# Editing a minibinder against a cyanovirin-N domain

The starting design is a helical minibinder of 83 residues. It rests mainly through its second and fourth helices on the target, a cyanovirin-N domain-containing protein from leotiomyceta.

Target sequence: MSFHESATHIELEDGHILKAVLRNEDGDEQESTLDLNTIIGNNDGHFYWEGENFHESASDISFEREGDEETPVLRAVLGNVEGEGQDADINLAERITNINGELVFQ

Starting design: SGELRRIVRRFFEVATSQNRRFAGLLFDRIMALWDRMSEEDRRQLIDYFREALEEAKAGDSRAAYASLMGGGRAFKEIRERLQ

This is the structural model for those sequences.
Amino acid sequence: MSFHESATHIELEDGHILKAVLRNEDGDEQESTLDLNTIIGNNDGHFYWEGENFHESASDISFEREGDEETPVLRAVLGNVEGEGQDADINLAERITNINGELVFQ
Amino acid sequence: SGELRRIVRRFFEVATSQNRRFAGLLFDRIMALWDRMSEEDRRQLIDYFREALEEAKAGDSRAAYASLMGGGRAFKEIRERLQ
């Protein structure tokens, strides 16, 4: 189950800590955090999964739920190897799920 | 290119994984044009990496990143002159 479909609140703390209130298997709500710096990096101005420390080379970091499905999108300006900032985005639902009220990178 | 390669190797020993990736990508692009660069341009690029190395050794990953960005901008200007 994508984490955003079972969340009552989702926010991004300090530009890199994903925090959500998720429904667990008992139907109760619980808070969970996941540090995106452990799972997302910057590849020449583009987000990529299984990287690290994207926040070091990012500015204008934002999180929004977008579109009819309220897709959880992380956006930032990422530095590239030519010294330029590039607008970048990544759909967090691609690789983050809710497992029993916890954010899990899979 | 021996000097730059040694600096990058040392940088990889102390830098964060993100800074290593950035430095590696930039280094590869620099090496593709290295033999066509002037000695002045080569020295400029080496100086940016040396600065990044000192900042990484001090544990200042954002400063190291900023130095690598300076190197990236310098490389872009050099590449454009070689076109």
């Amino acid at each position: 189950m994508s984490f955003h479909e079972s969340a009552t609140h989702i926010e991004l703390e300090d530009g890199h800590i994903l925090k959500a209130v998720l429904r667990n298997e008992d139907g109760d709500e619980q808070e969970s955090t996941l540090d995106l710096n452990t799972i997302i990096g910057n590849n020449d101005g583009h987000f990529y999964w299984e990287g690290e420390n994207f926040h070091e080379s990012a500015s204008d970091i934002s999180f929004e739920r977008e579109g009819d499905e309220e897709t959880p999108v992380l956006r930032a300006v990422l530095g590239n190897v030519e010294g330029e900032g590039q607008d970048a985005d990544i759909n967090l639902a691609e690789r983050i799920t809710n497992i029993n009220g916890e954010l899990v990178f899979q | 290119s021996g000097e730059l390669r040694r600096i990058v190797r040392r940088f990889f020993e102390v830098a964060t994984s993100q800074n290593r990736r950035f430095a590696g990508l930039l280094f590869d692009r620099i090496m593709a044009l290295w033999d066509r660069m002037s000695e002045e341009d080569r020295r400029q690029l080496i100086d940016y990496f040396r600065e990044a190395l000192e900042e990484a050794k001090a544990g200042d990953s954002r400063a190291a990143y900023a130095s690598l960005m300076g190197g990236g901008r310098a490389f872009k200007e050099i590449r454009e002159r070689l076109q």

Binder helix 2 lies across target Asn42, Asn43, Tyr48 and Val81, while helix 4 runs from target Glu56 to target Glu82 and Glu84. All structures and outcomes here are computed, and none has been checked by experiment. Below, residues belong to the binder unless marked as the target's.

## Trial 1

What follows from changing Phe22 to Met and Ser61 to Gly?

The pair is predicted to bind far better and becomes the working design. In helix 2, Met22 keeps the ring's contacts with target Asn80 and Val81. In helix 4, Gly61 gives up a hydrogen bond to target Glu56, which now bonds to Asn19 and packs against Arg62. This trial alone cannot divide the credit.

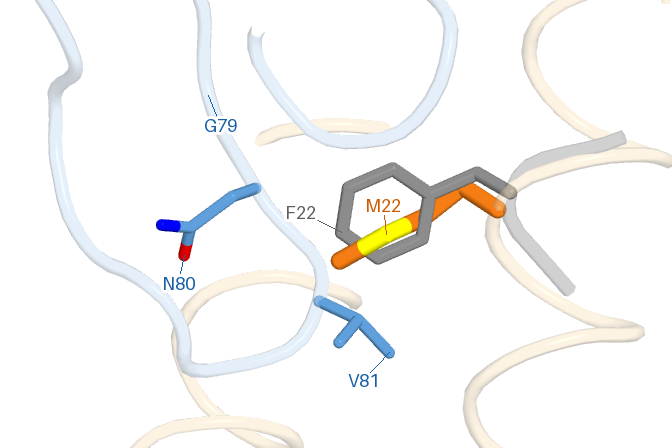
Phe22 to Met, with the old side chain gray, the new one orange, and target Gly79, Asn80 and Val81 blue. The close-ups each come from a single predicted structure, whose polar contacts are dashed; some don't hold up in repeat predictions, and the text doesn't count them.

## Trial 2

How do Arg29 to Tyr and Gly61 to Arg fare?

They score below the working design. Tyr29, in helix 2, still touches target Val81 but loses arginine's salt bridge to target Glu82, while Arg61 rests against target Glu56. Either the lost charge pair or the added bulk could be responsible.

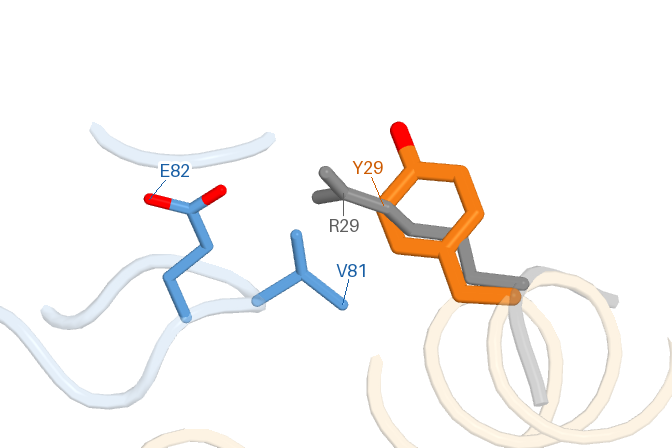
Arg29 to Tyr beside target Val81 and Glu82.

## Trial 3

What comes of Leu25 to Gln with Glu77 to Arg?

The combination is predicted to be advantageous, and both edits are carried forward. Gln25, in helix 2, preserves leucine's contact with target Val81, and its amide adds a hydrogen bond to target Asn43. Arg29 also pairs with target Asp44. Position 77 has no lasting contact either way, though a positive charge may suit this acidic target.

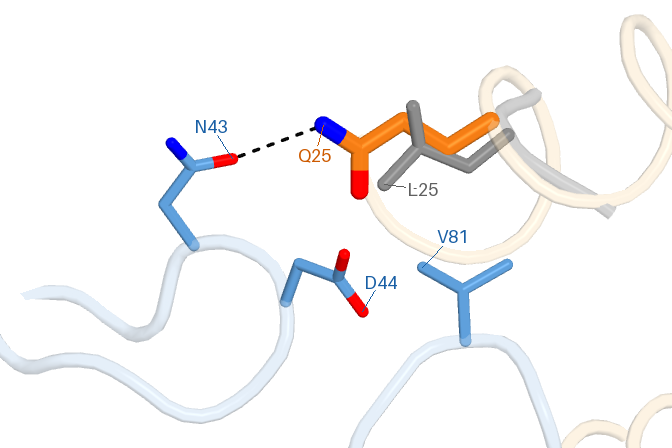
Leu25 to Gln near target Asn43, Asp44 and Val81.

## Trial 4

What happens on returning Gly61 to Ser?

The edit is predicted to be very damaging. Serine regains its hydrogen bond to target Glu56, but Asn19 loses its own, and Arg21 and Met22 lose some packing. Serine may compete with a more useful partner for that carboxylate.

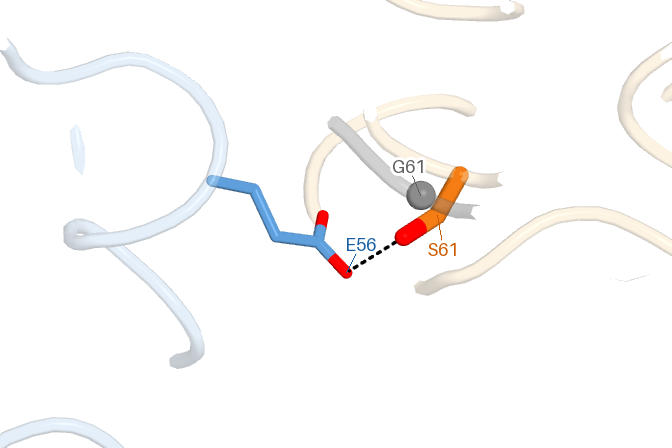
Gly61 to Ser beside target Glu56.

## Trial 5

Where do Arg21 to Tyr and Arg29 to Lys leave the design?

It underperforms in silico. Tyr21, in helix 2, holds on to target Asn43 but loses arginine's hydrogen bond and packing with target Tyr48. Lys29, though still positive, lacks the salt bridge to target Asp44. Either loss could matter.

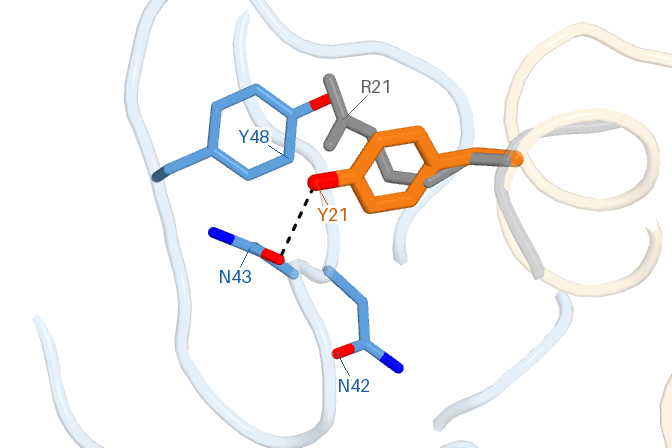
Arg21 to Tyr among target Asn42, Asn43 and Tyr48.

## Trial 6

What is the effect of Lys76 to Ser?

It is predicted to be tolerated, and the working design stays as it is. This helix 4 position loses its salt bridge to target Glu84 and most of its contact with target Glu82. Arg29 picks up a bridge to the latter, which may compensate.

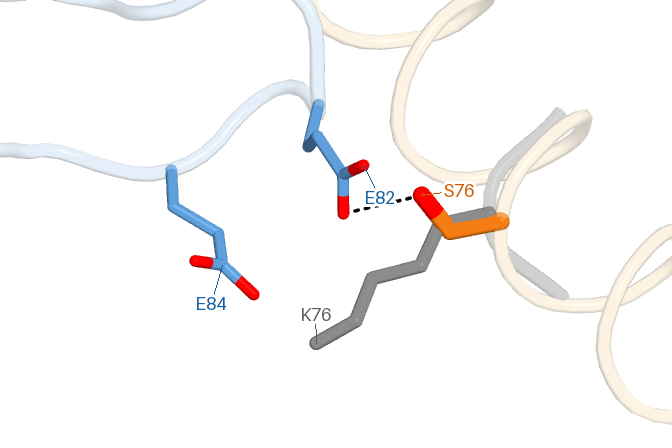
Lys76 to Ser near target Glu82 and Glu84.

## Trial 7

How does the design respond to Glu55 to Lys and Tyr65 to Ile?

It scores about the same, and neither edit is kept. Position 55, in helix 3, makes no stable contact. Ile65, in helix 4, loses tyrosine's hydrogen bonds to target Asn42 and the target Gly79 backbone, and lies against target Glu56 and Ser57. The contacts do not explain why the losses cost so little.

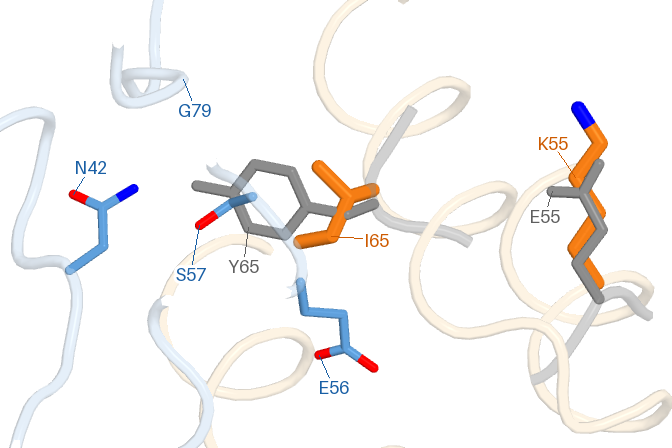
Tyr65 to Ile and Glu55 to Lys, shown with target Asn42, Glu56, Ser57 and Gly79.

## Trial 8

What does Arg21 to Tyr do alone?

The variant is predicted to bind far worse. Contact with target Tyr48 disappears again, and Gln25 loses its bond to target Asn43. The rigid ring may fit poorly where a flexible chain lay. Why the drop is smaller alongside Lys29 is unclear.

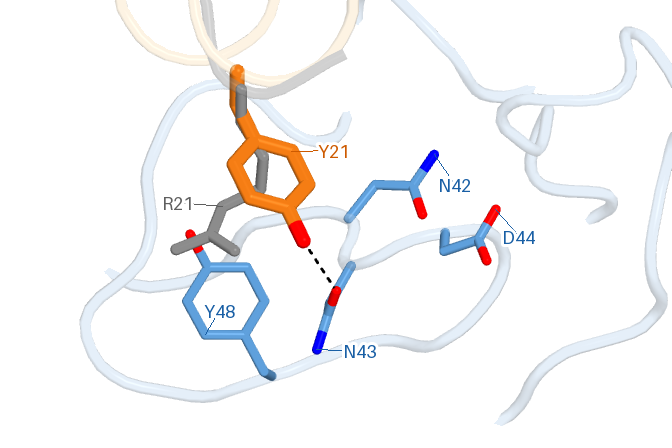
Arg21 to Tyr with target Asn42, Asn43, Asp44 and Tyr48.

## Trial 9

What results from Gly61 to Pro and Arg79 to Gln?

The pair scores about level with the working design and is not adopted. Pro61 touches target Glu56 but cannot donate a hydrogen bond, so it plausibly leaves Asn19 undisturbed. Gln79, in helix 4, loses the salt bridge to target Glu82, which Lys76 takes up.

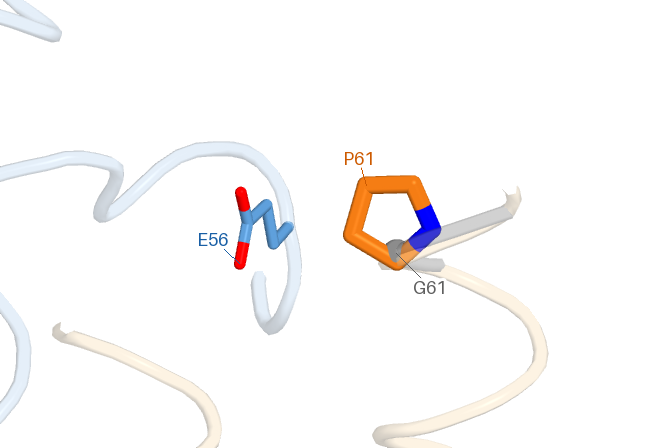
Gly61 to Pro beside target Glu56.

## Trial 10

How does Gln25 to His compare?

It scores far below the working design. Histidine still meets target Val81 but makes no hydrogen bond to target Asn43. Its ring probably cannot place a polar atom where glutamine's amide reaches.

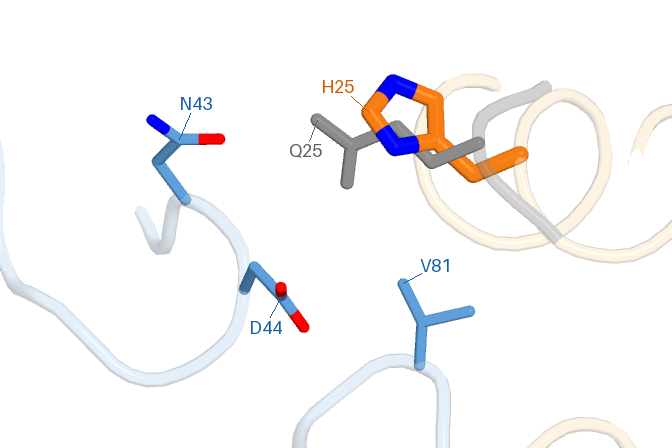
Gln25 to His near target Asn43, Asp44 and Val81.

## Trial 11

What happens with Asn19 to Leu and Arg29 to Lys?

Together they are predicted to be strongly damaging. Leu19, in helix 2, puts a nonpolar group against target Glu56 in place of a hydrogen bond, and Lys29 again misses target Asp44. Met22 also slips off target Asn80 and Val81, so the cost may be shared.

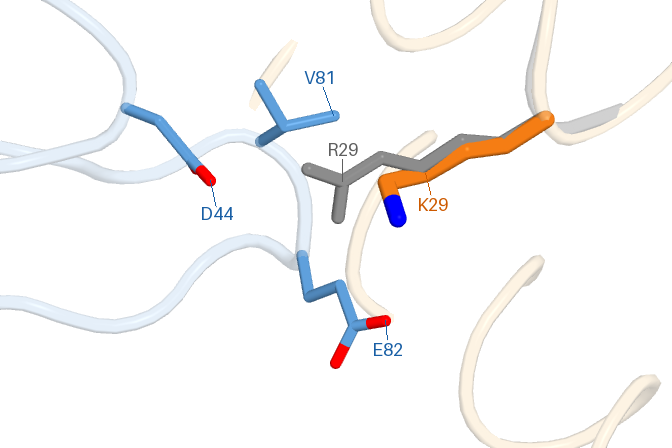
Arg29 to Lys with target Asp44, Val81 and Glu82.

## Trial 12

How do Thr16 to Glu and Arg29 to Asn perform?

They underperform in silico by a wide margin. Thr16, in the loop before helix 2, hydrogen-bonds to target Glu56. Glutamate bonds to target Asn53 instead and brings its negative charge close to target Glu56, probably repelling it. The short, neutral Asn29 loses the bridge to target Asp44 and only grazes target Val81.

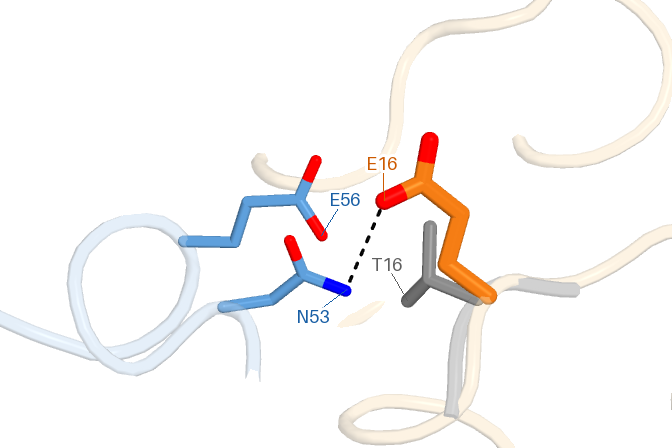
Thr16 to Glu beside target Asn53 and Glu56.

## Trial 13

What comes of Met22 to Ser with Tyr65 to His?

This variant is predicted to bind worse. Ser22 seems too short to reach target Asn80 and Val81. His65 stays against target Ser57 but loses tyrosine's bonds to target Asn42 and Gly79. The two effects cannot be separated.

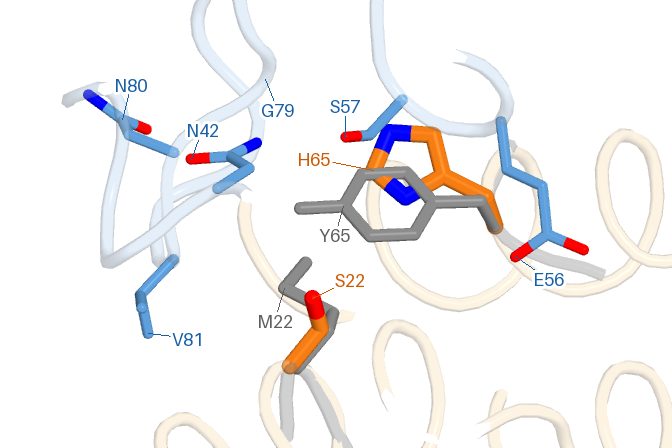
Tyr65 to His and Met22 to Ser, with target Asn42, Glu56, Ser57, Gly79, Asn80 and Val81.

## Trial 14

Where does Arg21 to Glu land?

It scores far below the working design. Glutamate keeps a hydrogen bond to target Tyr48 but no longer packs there, and loses target Asn43 altogether. A carboxylate may also be unwelcome on so acidic a surface.

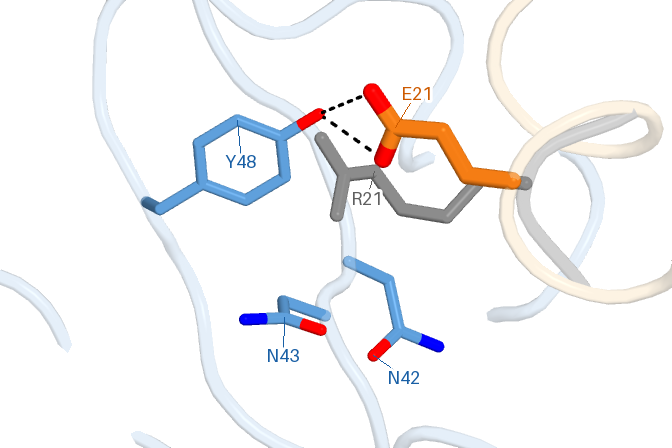
Arg21 to Glu among target Asn42, Asn43 and Tyr48.

## Trial 15

What is the effect of Arg21 to Leu?

The variant outperforms the working design in silico and replaces it. Leucine gives up arginine's hydrogen bonds yet still packs against target Asn43 and Tyr48. Neither tyrosine nor glutamate packs against both, which suggests that fit matters more here than hydrogen bonding.

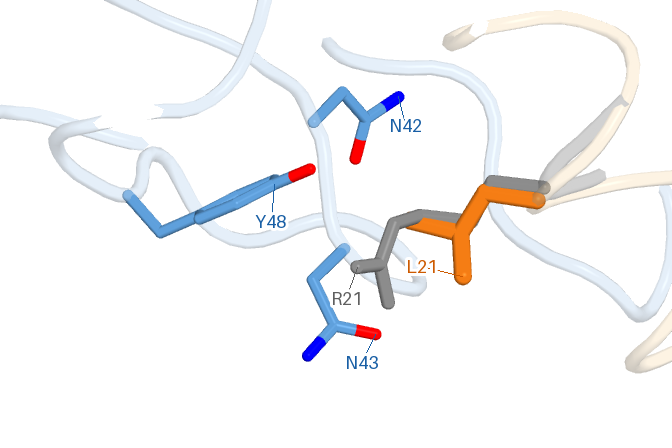
Arg21 to Leu among target Asn42, Asn43 and Tyr48.

## Trial 16

How do Arg62 to Lys and Tyr65 to Val fare?

These helix 4 edits are predicted to be damaging. Lys62 loses the hydrogen bonds that arginine's branched head makes to the backbone of target His55 and Ala58. Val65 retains only target Ser57. The tolerance of Ile65 in trial 7 points toward position 62, though neither edit is tested alone.

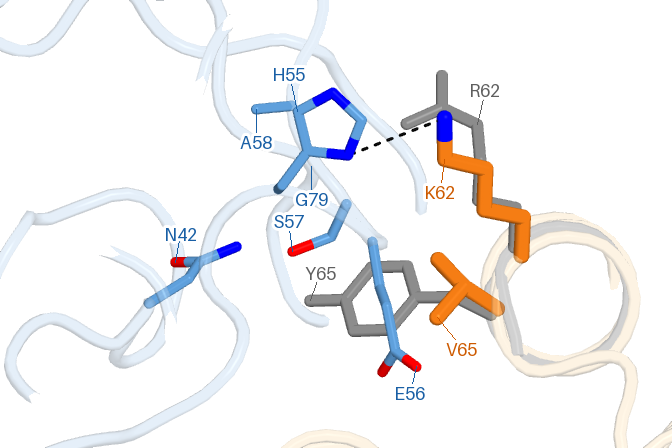
Tyr65 to Val and Arg62 to Lys, with target Asn42, His55, Glu56, Ser57, Ala58 and Gly79.

## Trial 17

What follows from Asn19 to Ala?

The design is predicted to bind worse. Alanine's methyl group scarcely reaches target Glu56 and cannot replace the amide's hydrogen bond, supporting the idea that this bond contributes.

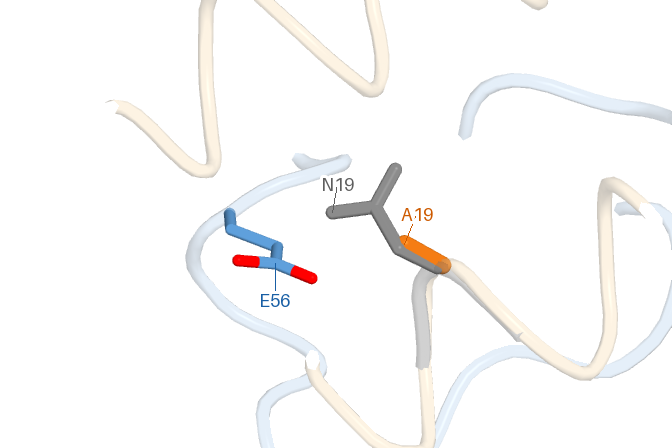
Asn19 to Ala beside target Glu56.

## The best design and what the target favors

The best design comes from trial 15 and scores far above the start. It carries Arg21 to Leu, Phe22 to Met, Leu25 to Gln, Ser61 to Gly and Glu77 to Arg.

Final design: SGELRRIVRRFFEVATSQNRLMAGQLFDRIMALWDRMSEEDRRQLIDYFREALEEAKAGDGRAAYASLMGGGRAFKRIRERLQ

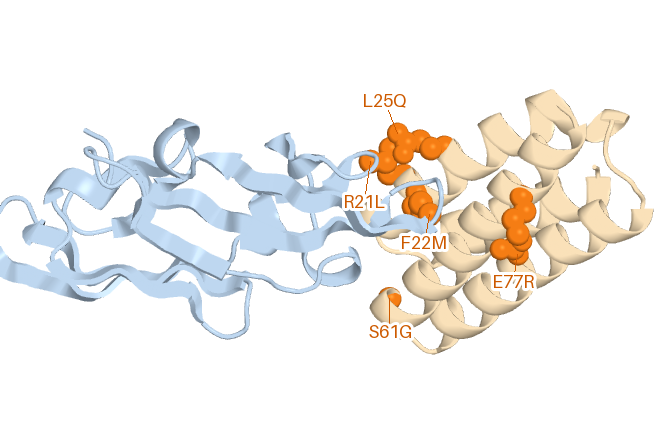
The final complex, with the target pale blue, the binder pale orange and side chains that differ from the start as orange spheres.

Along helix 2, the predictions favor leucine at 21 against target Asn43 and Tyr48, and glutamine at 25 bonding to target Asn43. Methionine at 22 against target Asn80 and Val81, and arginine at 29 paired with target Asp44, also appear favored, though only combined edits test them.

Around target Glu56, the predictions favor neutral hydrogen-bond donors, Asn19 and probably Thr16, with glycine or perhaps proline at 61 and Arg62 reaching the nearby target backbone. Positions 76 and 79 look more forgiving, and the evidence at 65 is mixed. The predictions argue against serine at 61, tyrosine or glutamate at 21, histidine at 25, nonpolar residues at 19 and, less certainly, an acidic residue at 16.